Antibody Fv substitutions against nitrogen fixation protein NifQ

A histidine on a helix of the bacterial nitrogen fixation protein NifQ marked the middle of this site, offering a ring for packing and nitrogens for hydrogen bonds. All structures and effects on binding described here were a prediction model's estimates, presumably sensible but never measured.

Target sequence: MNTKKPYPYQQAYQQICELLLSYADKNEKSQALAHTIAHKSLLMNHLYEDMGLSSRQEMNTLMQEHFPRLAAQKPDNIRWKKYLYDTIGHVAPACDLCHDYDNCFDCRILQ

Starting Fv: VH: EVQLVQSGAEVKKPGSSVKVSCKASGYTFTGHFMHWVRQAPGQGLEWIGYINPSRGTTKYAQKFQGRVTLTSDKSTSTAYMELSSLRSEDTAVYYCARIVSILVPEYVWGQGTTVTVSS VL: DIQMTQSPSSLSASVGDRVTITCRASEHIFFLFSWYQQKPGKVPKLLIYNNFFRAEGVPSRFSGSGSGTDFTLTISSLQPEDVATYYCQHELFDYLTFGQGTRLEIK

Folding the sequences together gives this model.
Amino acid sequence: MNTKKPYPYQQAYQQICELLLSYADKNEKSQALAHTIAHKSLLMNHLYEDMGLSSRQEMNTLMQEHFPRLAAQKPDNIRWKKYLYDTIGHVAPACDLCHDYDNCFDCRILQ
Amino acid sequence: EVQLVQSGAEVKKPGSSVKVSCKASGYTFTGHFMHWVRQAPGQGLEWIGYINPSRGTTKYAQKFQGRVTLTSDKSTSTAYMELSSLRSEDTAVYYCARIVSILVPEYVWGQGTTVTVSS
Amino acid sequence: DIQMTQSPSSLSASVGDRVTITCRASEHIFFLFSWYQQKPGKVPKLLIYNNFFRAEGVPSRFSGSGSGTDFTLTISSLQPEDVATYYCQHELFDYLTFGQGTRLEIK
């Protein structure tokens, strides 16, 4: 095994989850969704795909419904996974394998 | 309404291959992963893998790596599972399954395809 | 690979009993954990998701608890219709893993 540090999956999960929970409505579905998004944000496909959605617009609508204050802060021209990771100060684990090239170059440099 | 309709039962000899189809309807086929699960008689559930039909990417459980191939055909909204080098312990009901809700891991399941491997 | 070990593999209980089924992961897990019920000849039905939440239509006698490596499904007062095999399932990254199942019967 090389001496390179492994990606901090547990820390990234916890930070994304805590971020989302701080913006969640006080209902079980929004709280459950925070955990689900935090988990799916670690995966290799586009976030909306790993969430089981068919489009980025469906992802945007979901976030507006469940995390409206966070959605109001996000610039329109940034993808949700990129925005979440920028907010917690990490690079997503899947950037080099993501077909969303808007953010992949930064992930490759930082990994 | 989401429906998954699988191909009919198969009887195969050891060492051969089987290809099971799963035709989807009632949703945008390319927008959702298709999972495959099997259950041998009197046994528990085994996850085989998934395919992302949008990009054709796959993940396989380690037990099946090298023997399973998942594919899909966007034009017919059909997913396929091919299992090669069949053995008697591959005798099982094979299911395709798709998540029905983005908030809960509830699946709609195909009706199952019985694959029997015997000499 | 994360191994999921359920215990007991089978059990008999009387109507009205409190029943517990445990699932132990070989490693500490932080990700999605679910419980499914499967009756003979039927596909699995979701009971509990994200560790604690009941799926829609699931009676309040079903509850999930646990964290880390140890997870428990509880039926507070067993009913005749609860005869089934119960599976824990978790998702780690892209991989799903099922426990081997617990068969529940009425005495």

Numbering is sequential along each chain. Binder residues are labelled VH or VL, and unlabelled residues belong to NifQ. The starting Fv was the first reference, the best design so far on which each variant was built.

The first variant combined VH S54P, VH I102M, VH L103Q and VL F31Y, and the modelled interaction was about unchanged. In CDR-H3, methionine kept L53 but lost L62, while glutamine traded packing against K29 and L33 for a hydrogen bond to H66. The VL tyrosine lost the contact with H39, and the proline found no steady partner. The new bond may have offset the lost packing.

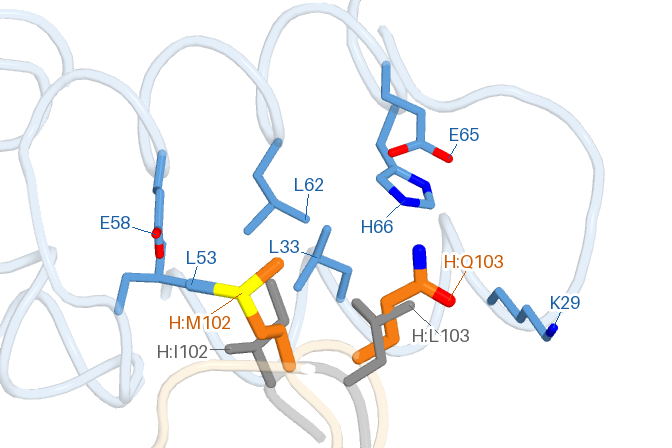
VH I102M and VH L103Q near L33, L53, L62 and H66, with old side chains gray, new ones orange and target residues blue. Each close-up shows one of several predicted models, with close polar atoms joined by dashes; the discussion ignores those that don't recur across predictions.

VH S101Y with VL F30L had a neutral predicted effect. The CDR-H3 tyrosine only grazed L53 and L62, where serine had made no lasting contact. In CDR-L1, leucine rested against Q10 and Y13 as phenylalanine had, suggesting that this contact did not require a ring.

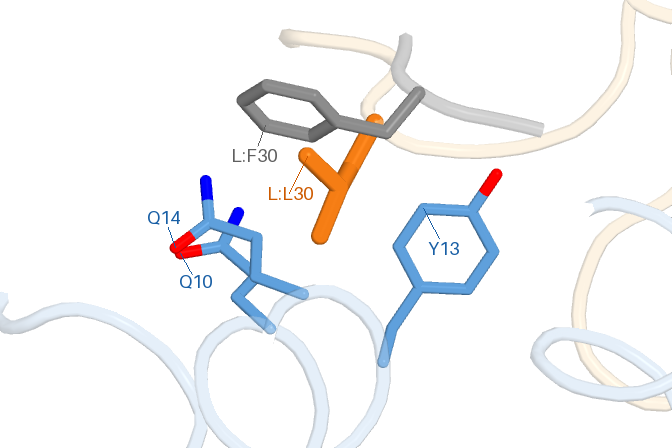
VL F30L beside Q10, Y13 and Q14.

VH G31P, VH I102K and VL F53L together performed about like the reference in silico. In a shifted pose, lysine kept L53 and exchanged L62 for a salt bridge with E58, pairing its hydrocarbon stem and charged tip with suitable neighbours. Proline settled against S54, while the VL leucine kept E28 but lost A32. VH F33 and VH R55 lost their contacts with N45, perhaps cancelling the gains.

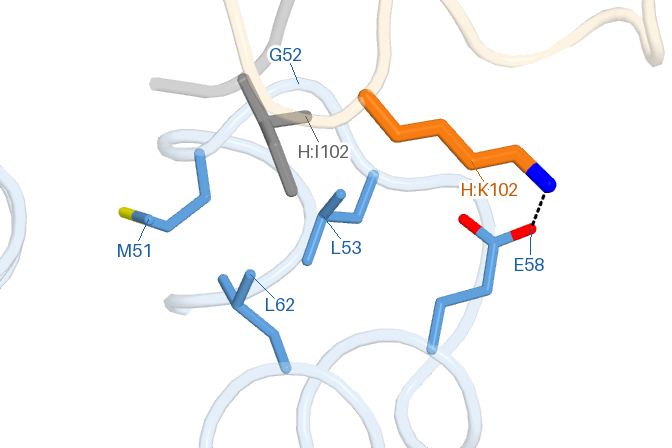
VH I102K with L53, E58 and L62.

Pairing VH I102V with VL F53Y left predicted stability much the same. The shorter valine reached L53 but no longer L62, and tyrosine covered E28 and A32 as phenylalanine had. Contact between VH position 102 and L62 therefore seemed dispensable.

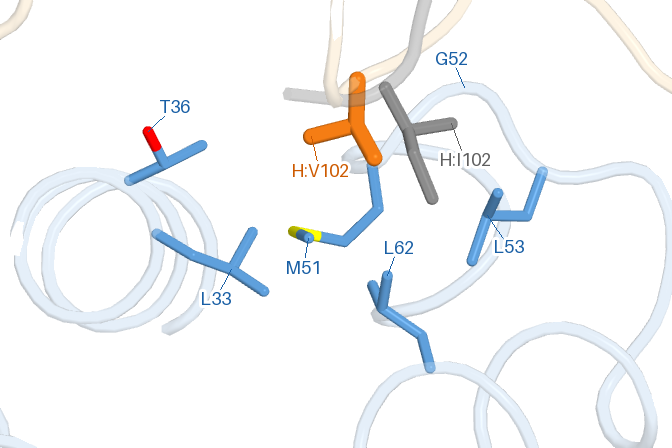
VH I102V among L33, T36, L53 and L62.

With VH T57H, VL F31L and VL D94M, the modelled interaction got weaker. The original residues had respectively brushed N45, packed against H39 and leaned on L43. Methionine removed a negative charge near D50, which might have been expected to help, but the variant could not be placed reliably and the cause remained unclear.

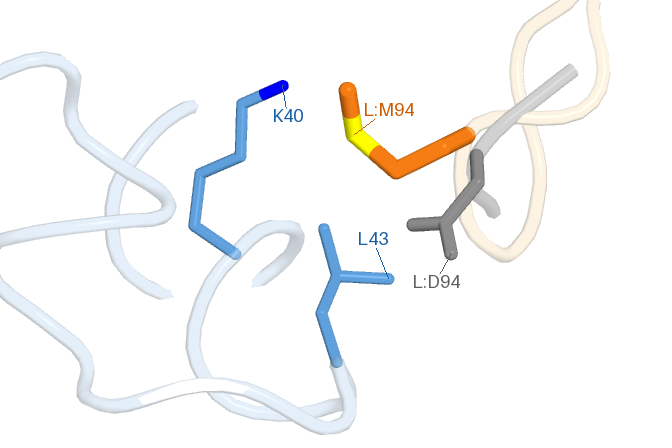
VL D94M near K40 and L43.

The set VH G31Y, VH F33H, VH S101I and VL F30G was predicted to destabilize the complex. No dependable pose emerged. Glycine removed the VL side chain that had covered Q10 and Y13, and histidine put a more polar ring where VH F33 had met N45 and E49. Either change, or the added bulk at the other two positions, could have been responsible.

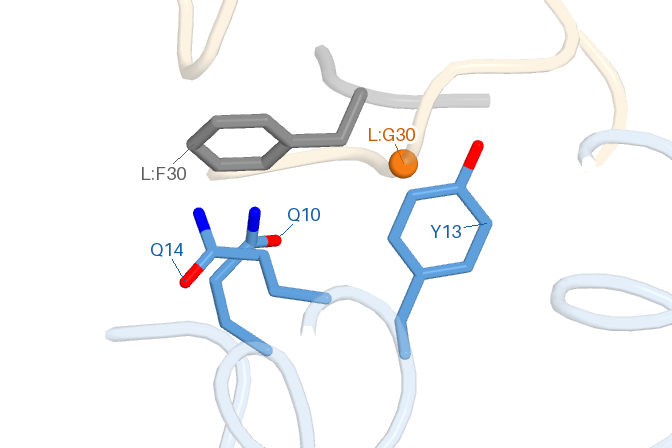
VL F30G beside Q10, Y13 and Q14.

VL F53Y and VL D94G made little difference to predicted binding. Tyrosine again preserved the packing with E28 and A32. Glycine removed the charge near D50 but also most of the contact with L43, so any relief of repulsion may have been spent on lost packing.

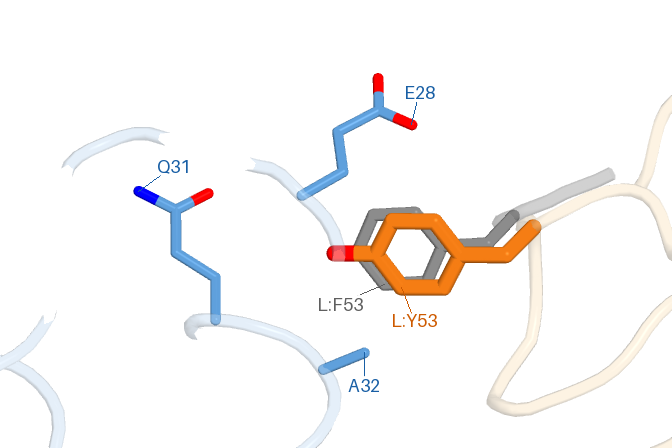
VL F53Y against E28, Q31 and A32.

A variant carrying VH G31D, VL F30L and VL F31G underperformed in silico, and its binding geometry was uncertain. The leucine had been tolerated earlier, which pointed toward the loss of the VL F31 ring from H39, or the new acid near G52, L53 and S54. The starting Fv remained the reference.

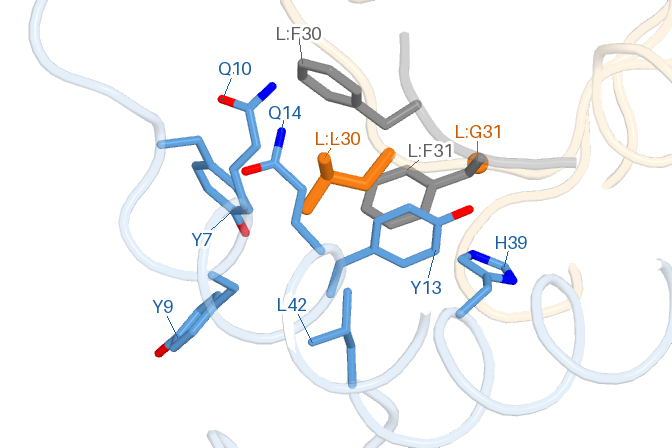
VL F30L and VL F31G with Q10, Y13, H39 and L42.

For VH F33N, VH Y50V and VH V104Y, the predicted effect was positive. Asparagine gave up packing with N45 and E49, and valine dropped a faint contact with N45. The new CDR-H3 tyrosine packed against G52 and hydrogen-bonded to its backbone, where valine had been idle. The pose shifted, bringing VH I102 onto A32 and VH L103 onto M51 and L53, although VH H32 and VL N50 lost bonds to the target backbone. Better seating of the hydrophobic loop tip was a plausible explanation, but no substitution was isolated. All three entered the new reference.

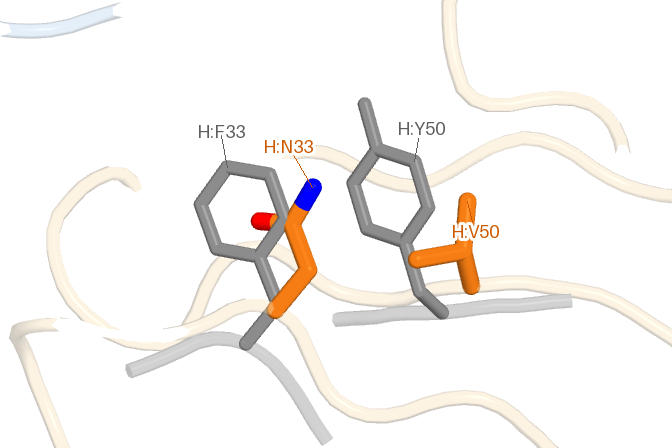
VH F33N and VH Y50V in superimposed binders, with no target residue near enough to draw.

VH K59R, VL F53W and VL F93Y made the modelled interaction far weaker, leaving no trustworthy pose. In the reference, VH K59 had skimmed L43, while VL F93 in CDR-L3 lay against H39, L42 and L43 and bonded to H39 through its backbone. Each substitution was conservative but larger, so crowding was one possibility.

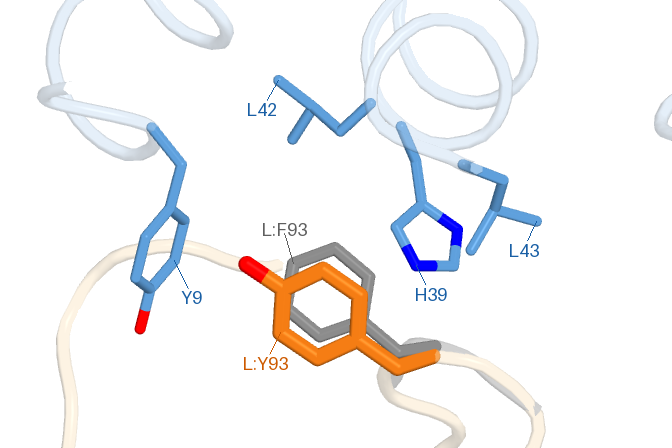
VL F93Y overlaid near Y9, H39, L42 and L43.

The combination of VH G31A, VH R55Y and VL E91L was predicted to destabilize the complex severely. VH R55 had formed a salt bridge with E49, and VL E91 another with K40, whereas VH G31 had hardly touched G52. Neutral replacements could not preserve those charge pairs, a likely cost, though no reliable structure was available to confirm it.

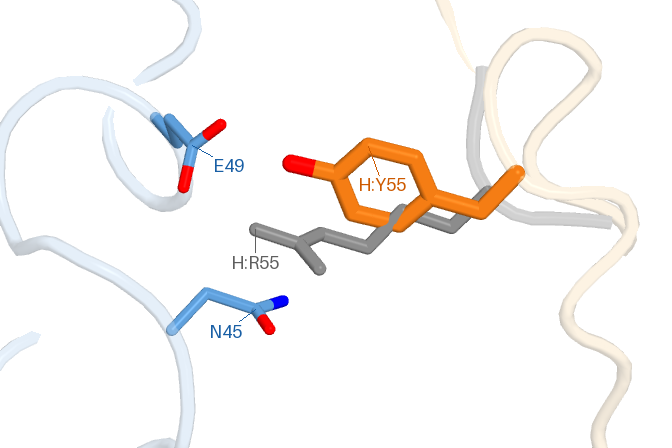
VH R55Y overlaid beside N45 and E49.

VH I102N, VH Y104S and VL N50H had a strongly negative predicted effect and gave no credible pose. Isoleucine had packed along K29, A32, L33 and T36, a largely nonpolar contact that probably suited an amide poorly. The variant also replaced the tyrosine bonded to G52 and the VL asparagine bonded to T36, so the blame could not be assigned.

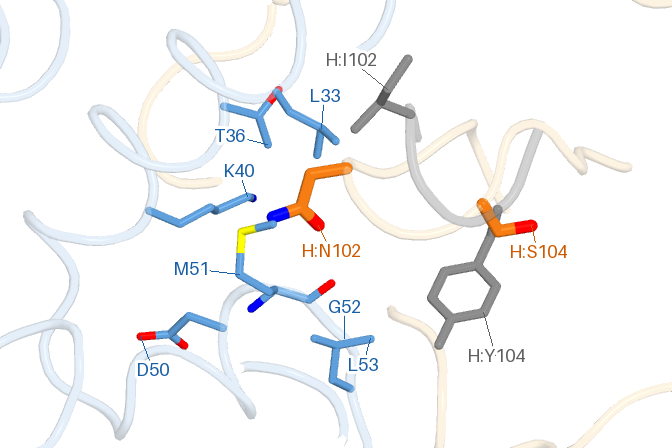
VH I102N and VH Y104S overlaid near L33, T36, G52 and L53.

VH I102V with VL L32E strengthened the modelled interaction. Valine released K29 but stayed on A32, L33 and T36. In CDR-L1, glutamate kept leucine's packing against H39 and added hydrogen bonds to T36 and H39, whose hydroxyl and ring NH can both donate to a carboxylate. VL N50 lost its own bond to T36, while VL F30 gained Y9. The glutamate seemed the likelier contributor, although it was not tested alone. Both substitutions were carried forward.

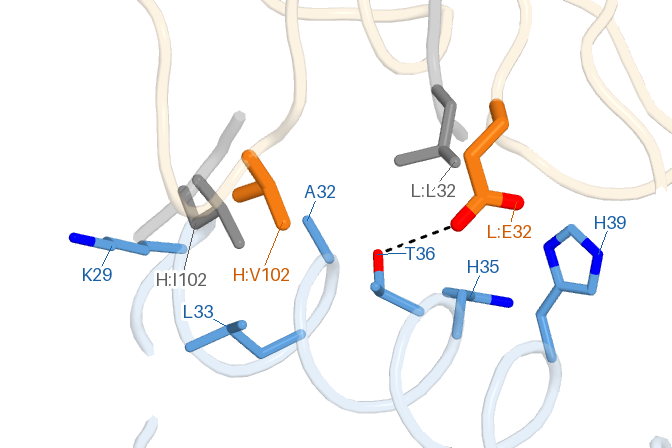
VH I102V and VL L32E with A32, L33, T36 and H39.

With VH Y104P, VL F30M and VL F31L, the Fv underperformed badly in silico. Proline lost the contacts with G52, methionine exchanged Y9 and H39 for Q10 while staying on Y13, and leucine met Y13 and H39 instead of H35. The pose moved, and VH V102 came away from A32, L33 and T36. Proline may have distorted CDR-H3, or the CDR-L1 rings may have been needed to position the Fv.

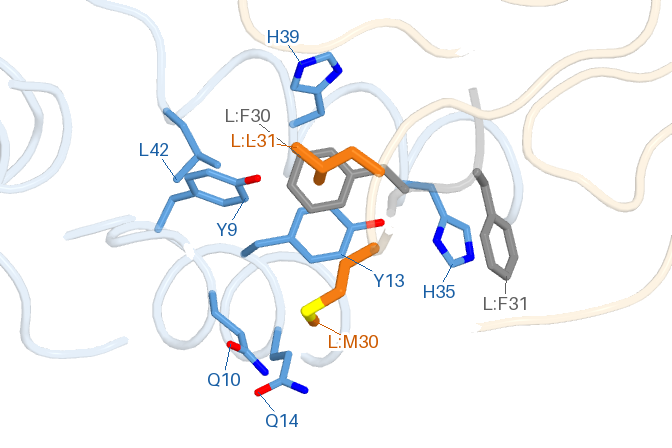
VL F30M and VL F31L near Y9, Y13, H35 and H39.

The predicted effect of VH Y104N, VL E27D, VL L92R and VL F93G was negative. Arginine left H39 for a salt bridge with D106. Glycine kept the backbone bond to H39 but surrendered packing with Y9, H39, L42 and L43. Asparagine lost G52, and aspartate lost a marginal touch on Y9. The new charge pair apparently did not cover these losses.

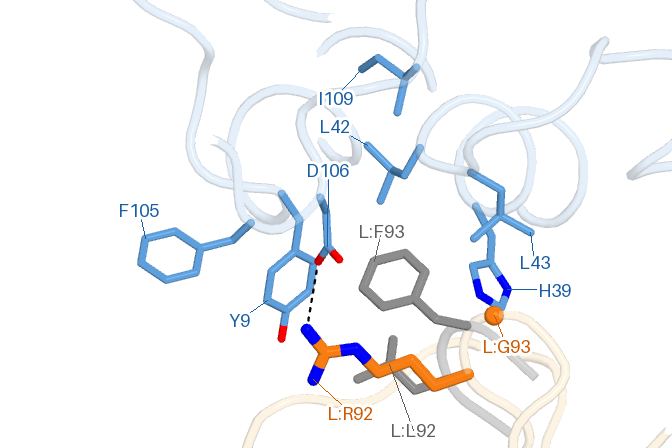
VL F93G and VL L92R with H39, L42, L43 and D106.

Together, VH S54E, VH Y104S, VL F53L and VL F93I were predicted to stabilize the complex. Their own contacts did not explain this. Glutamate, like the serine before it, had no steady partner, the new serine lost G52, isoleucine lost the contacts of VL F93, and leucine simply retained E28 and A32. In a shifted pose, VH V102 traded A32 for K29, and VL N50 packed against A32 and regained its bond to T36. VH R55 lost its salt bridge with E49, so that pair appeared nonessential here. This variant became the reference.

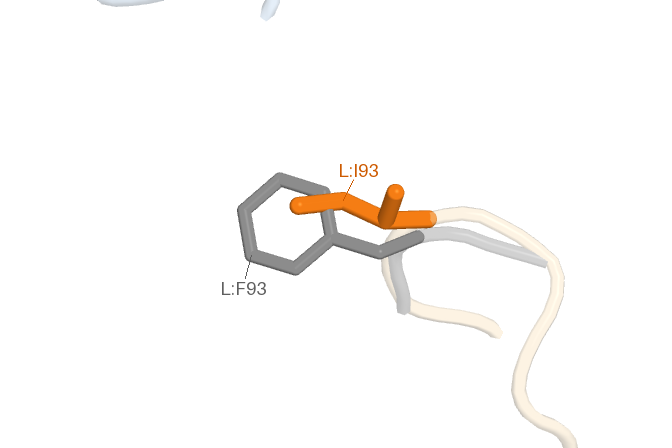
VL F93I in superimposed binders, with no target residue close enough to show.

After VH V102F, VH L103E, VL F30Y and VL L53P, the modelled interaction was much weaker, with no well-defined pose. Glutamate put a charge where leucine had nestled among L33, M51, L53 and L62, probably a costly burial. Phenylalanine might also have crowded K29, L33 and T36. In VL, tyrosine added a hydroxyl to the ring amid Y7, Y13, H39 and L42, and proline constrained the loop facing E28 and A32.

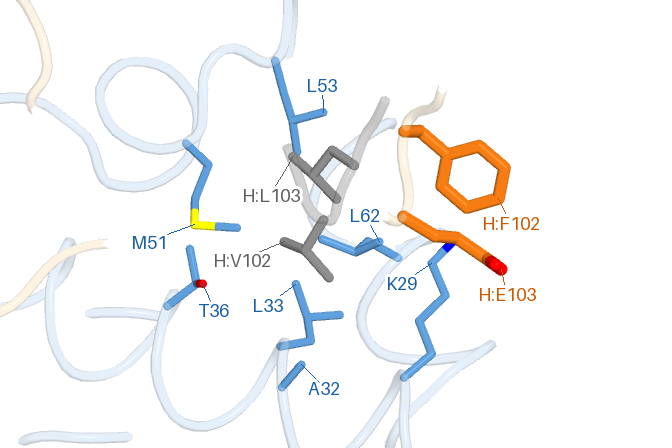
VH V102F and VH L103E overlaid among L33, T36, M51, L53 and L62.

VH V102K, VL F31Y and VL L92F underperformed the reference by a wide margin in silico, and the Fv could not be confidently positioned. Lysine had been tolerated at VH position 102 when it could reach E58, but the position now faced K29, L33 and T36, where a positive charge was presumably unwelcome. The larger VL side chains beside H35 and H39 could also have contributed.

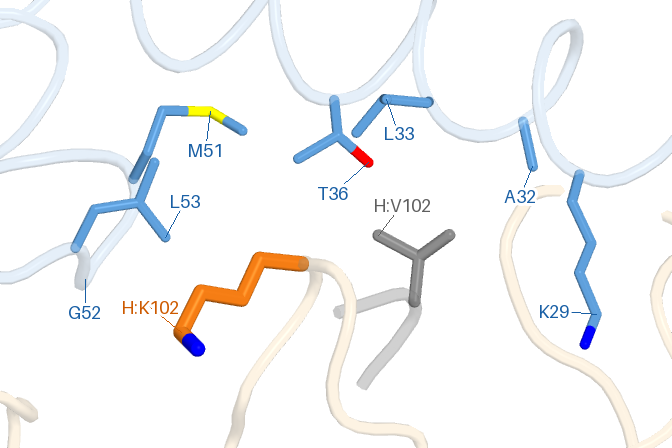
VH V102K near K29, A32, L33 and T36.

The best design overall carried VH F33N, VH Y50V, VH S54E, VH I102V and VH V104S, along with VL L32E, VL F53L and VL F93I. It far outperformed the starting Fv in silico, and its interface was predicted with moderate confidence.

Final Fv: VH: EVQLVQSGAEVKKPGSSVKVSCKASGYTFTGHNMHWVRQAPGQGLEWIGVINPERGTTKYAQKFQGRVTLTSDKSTSTAYMELSSLRSEDTAVYYCARIVSVLSPEYVWGQGTTVTVSS VL: DIQMTQSPSSLSASVGDRVTITCRASEHIFFEFSWYQQKPGKVPKLLIYNNFLRAEGVPSRFSGSGSGTDFTLTISSLQPEDVATYYCQHELIDYLTFGQGTRLEIK

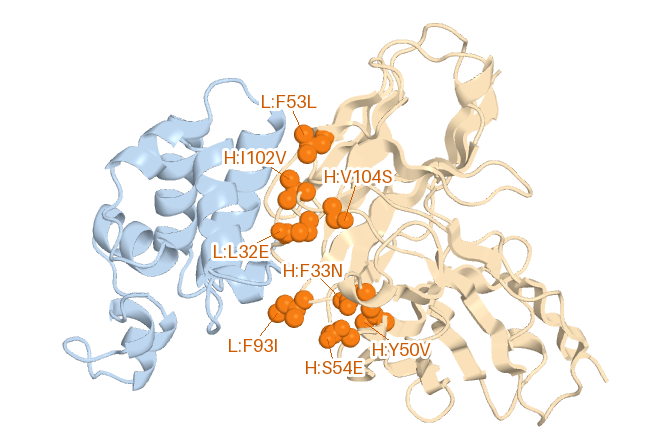
The whole final complex, with NifQ pale blue, the Fv pale orange and side chains that differ from the start as orange spheres.

The predictions favored a binder that followed the NifQ helix from E28 to L42 and reached the neighbouring hydrophobic patch. In CDR-H3, that meant a compact branched residue at VH position 102 against L33 and T36, and leucine at VH position 103 among L33, M51, L53 and L62. In CDR-L1, they favored phenylalanines at VL positions 30 and 31, the former amid Y7, Y13, H39 and L42 and the latter on H35. The polar centre was served by VL E32 bonding to T36 and H39 and by VL N50 bonding to T36, while hydrophobic VL F52 and VL L53 covered E28 and A32. Rings at VH position 104 and VL position 93 were not required in the final pose.

Because substitutions always came in groups, the warnings were inferences. Once CDR-H3 was seated on the helix, the predictions disfavored variants with polar, charged or bulky residues at VH position 102, an acid at VH position 103 or proline at VH position 104. They also disfavored those that cut VL F30 to glycine or removed the ring from VL F31.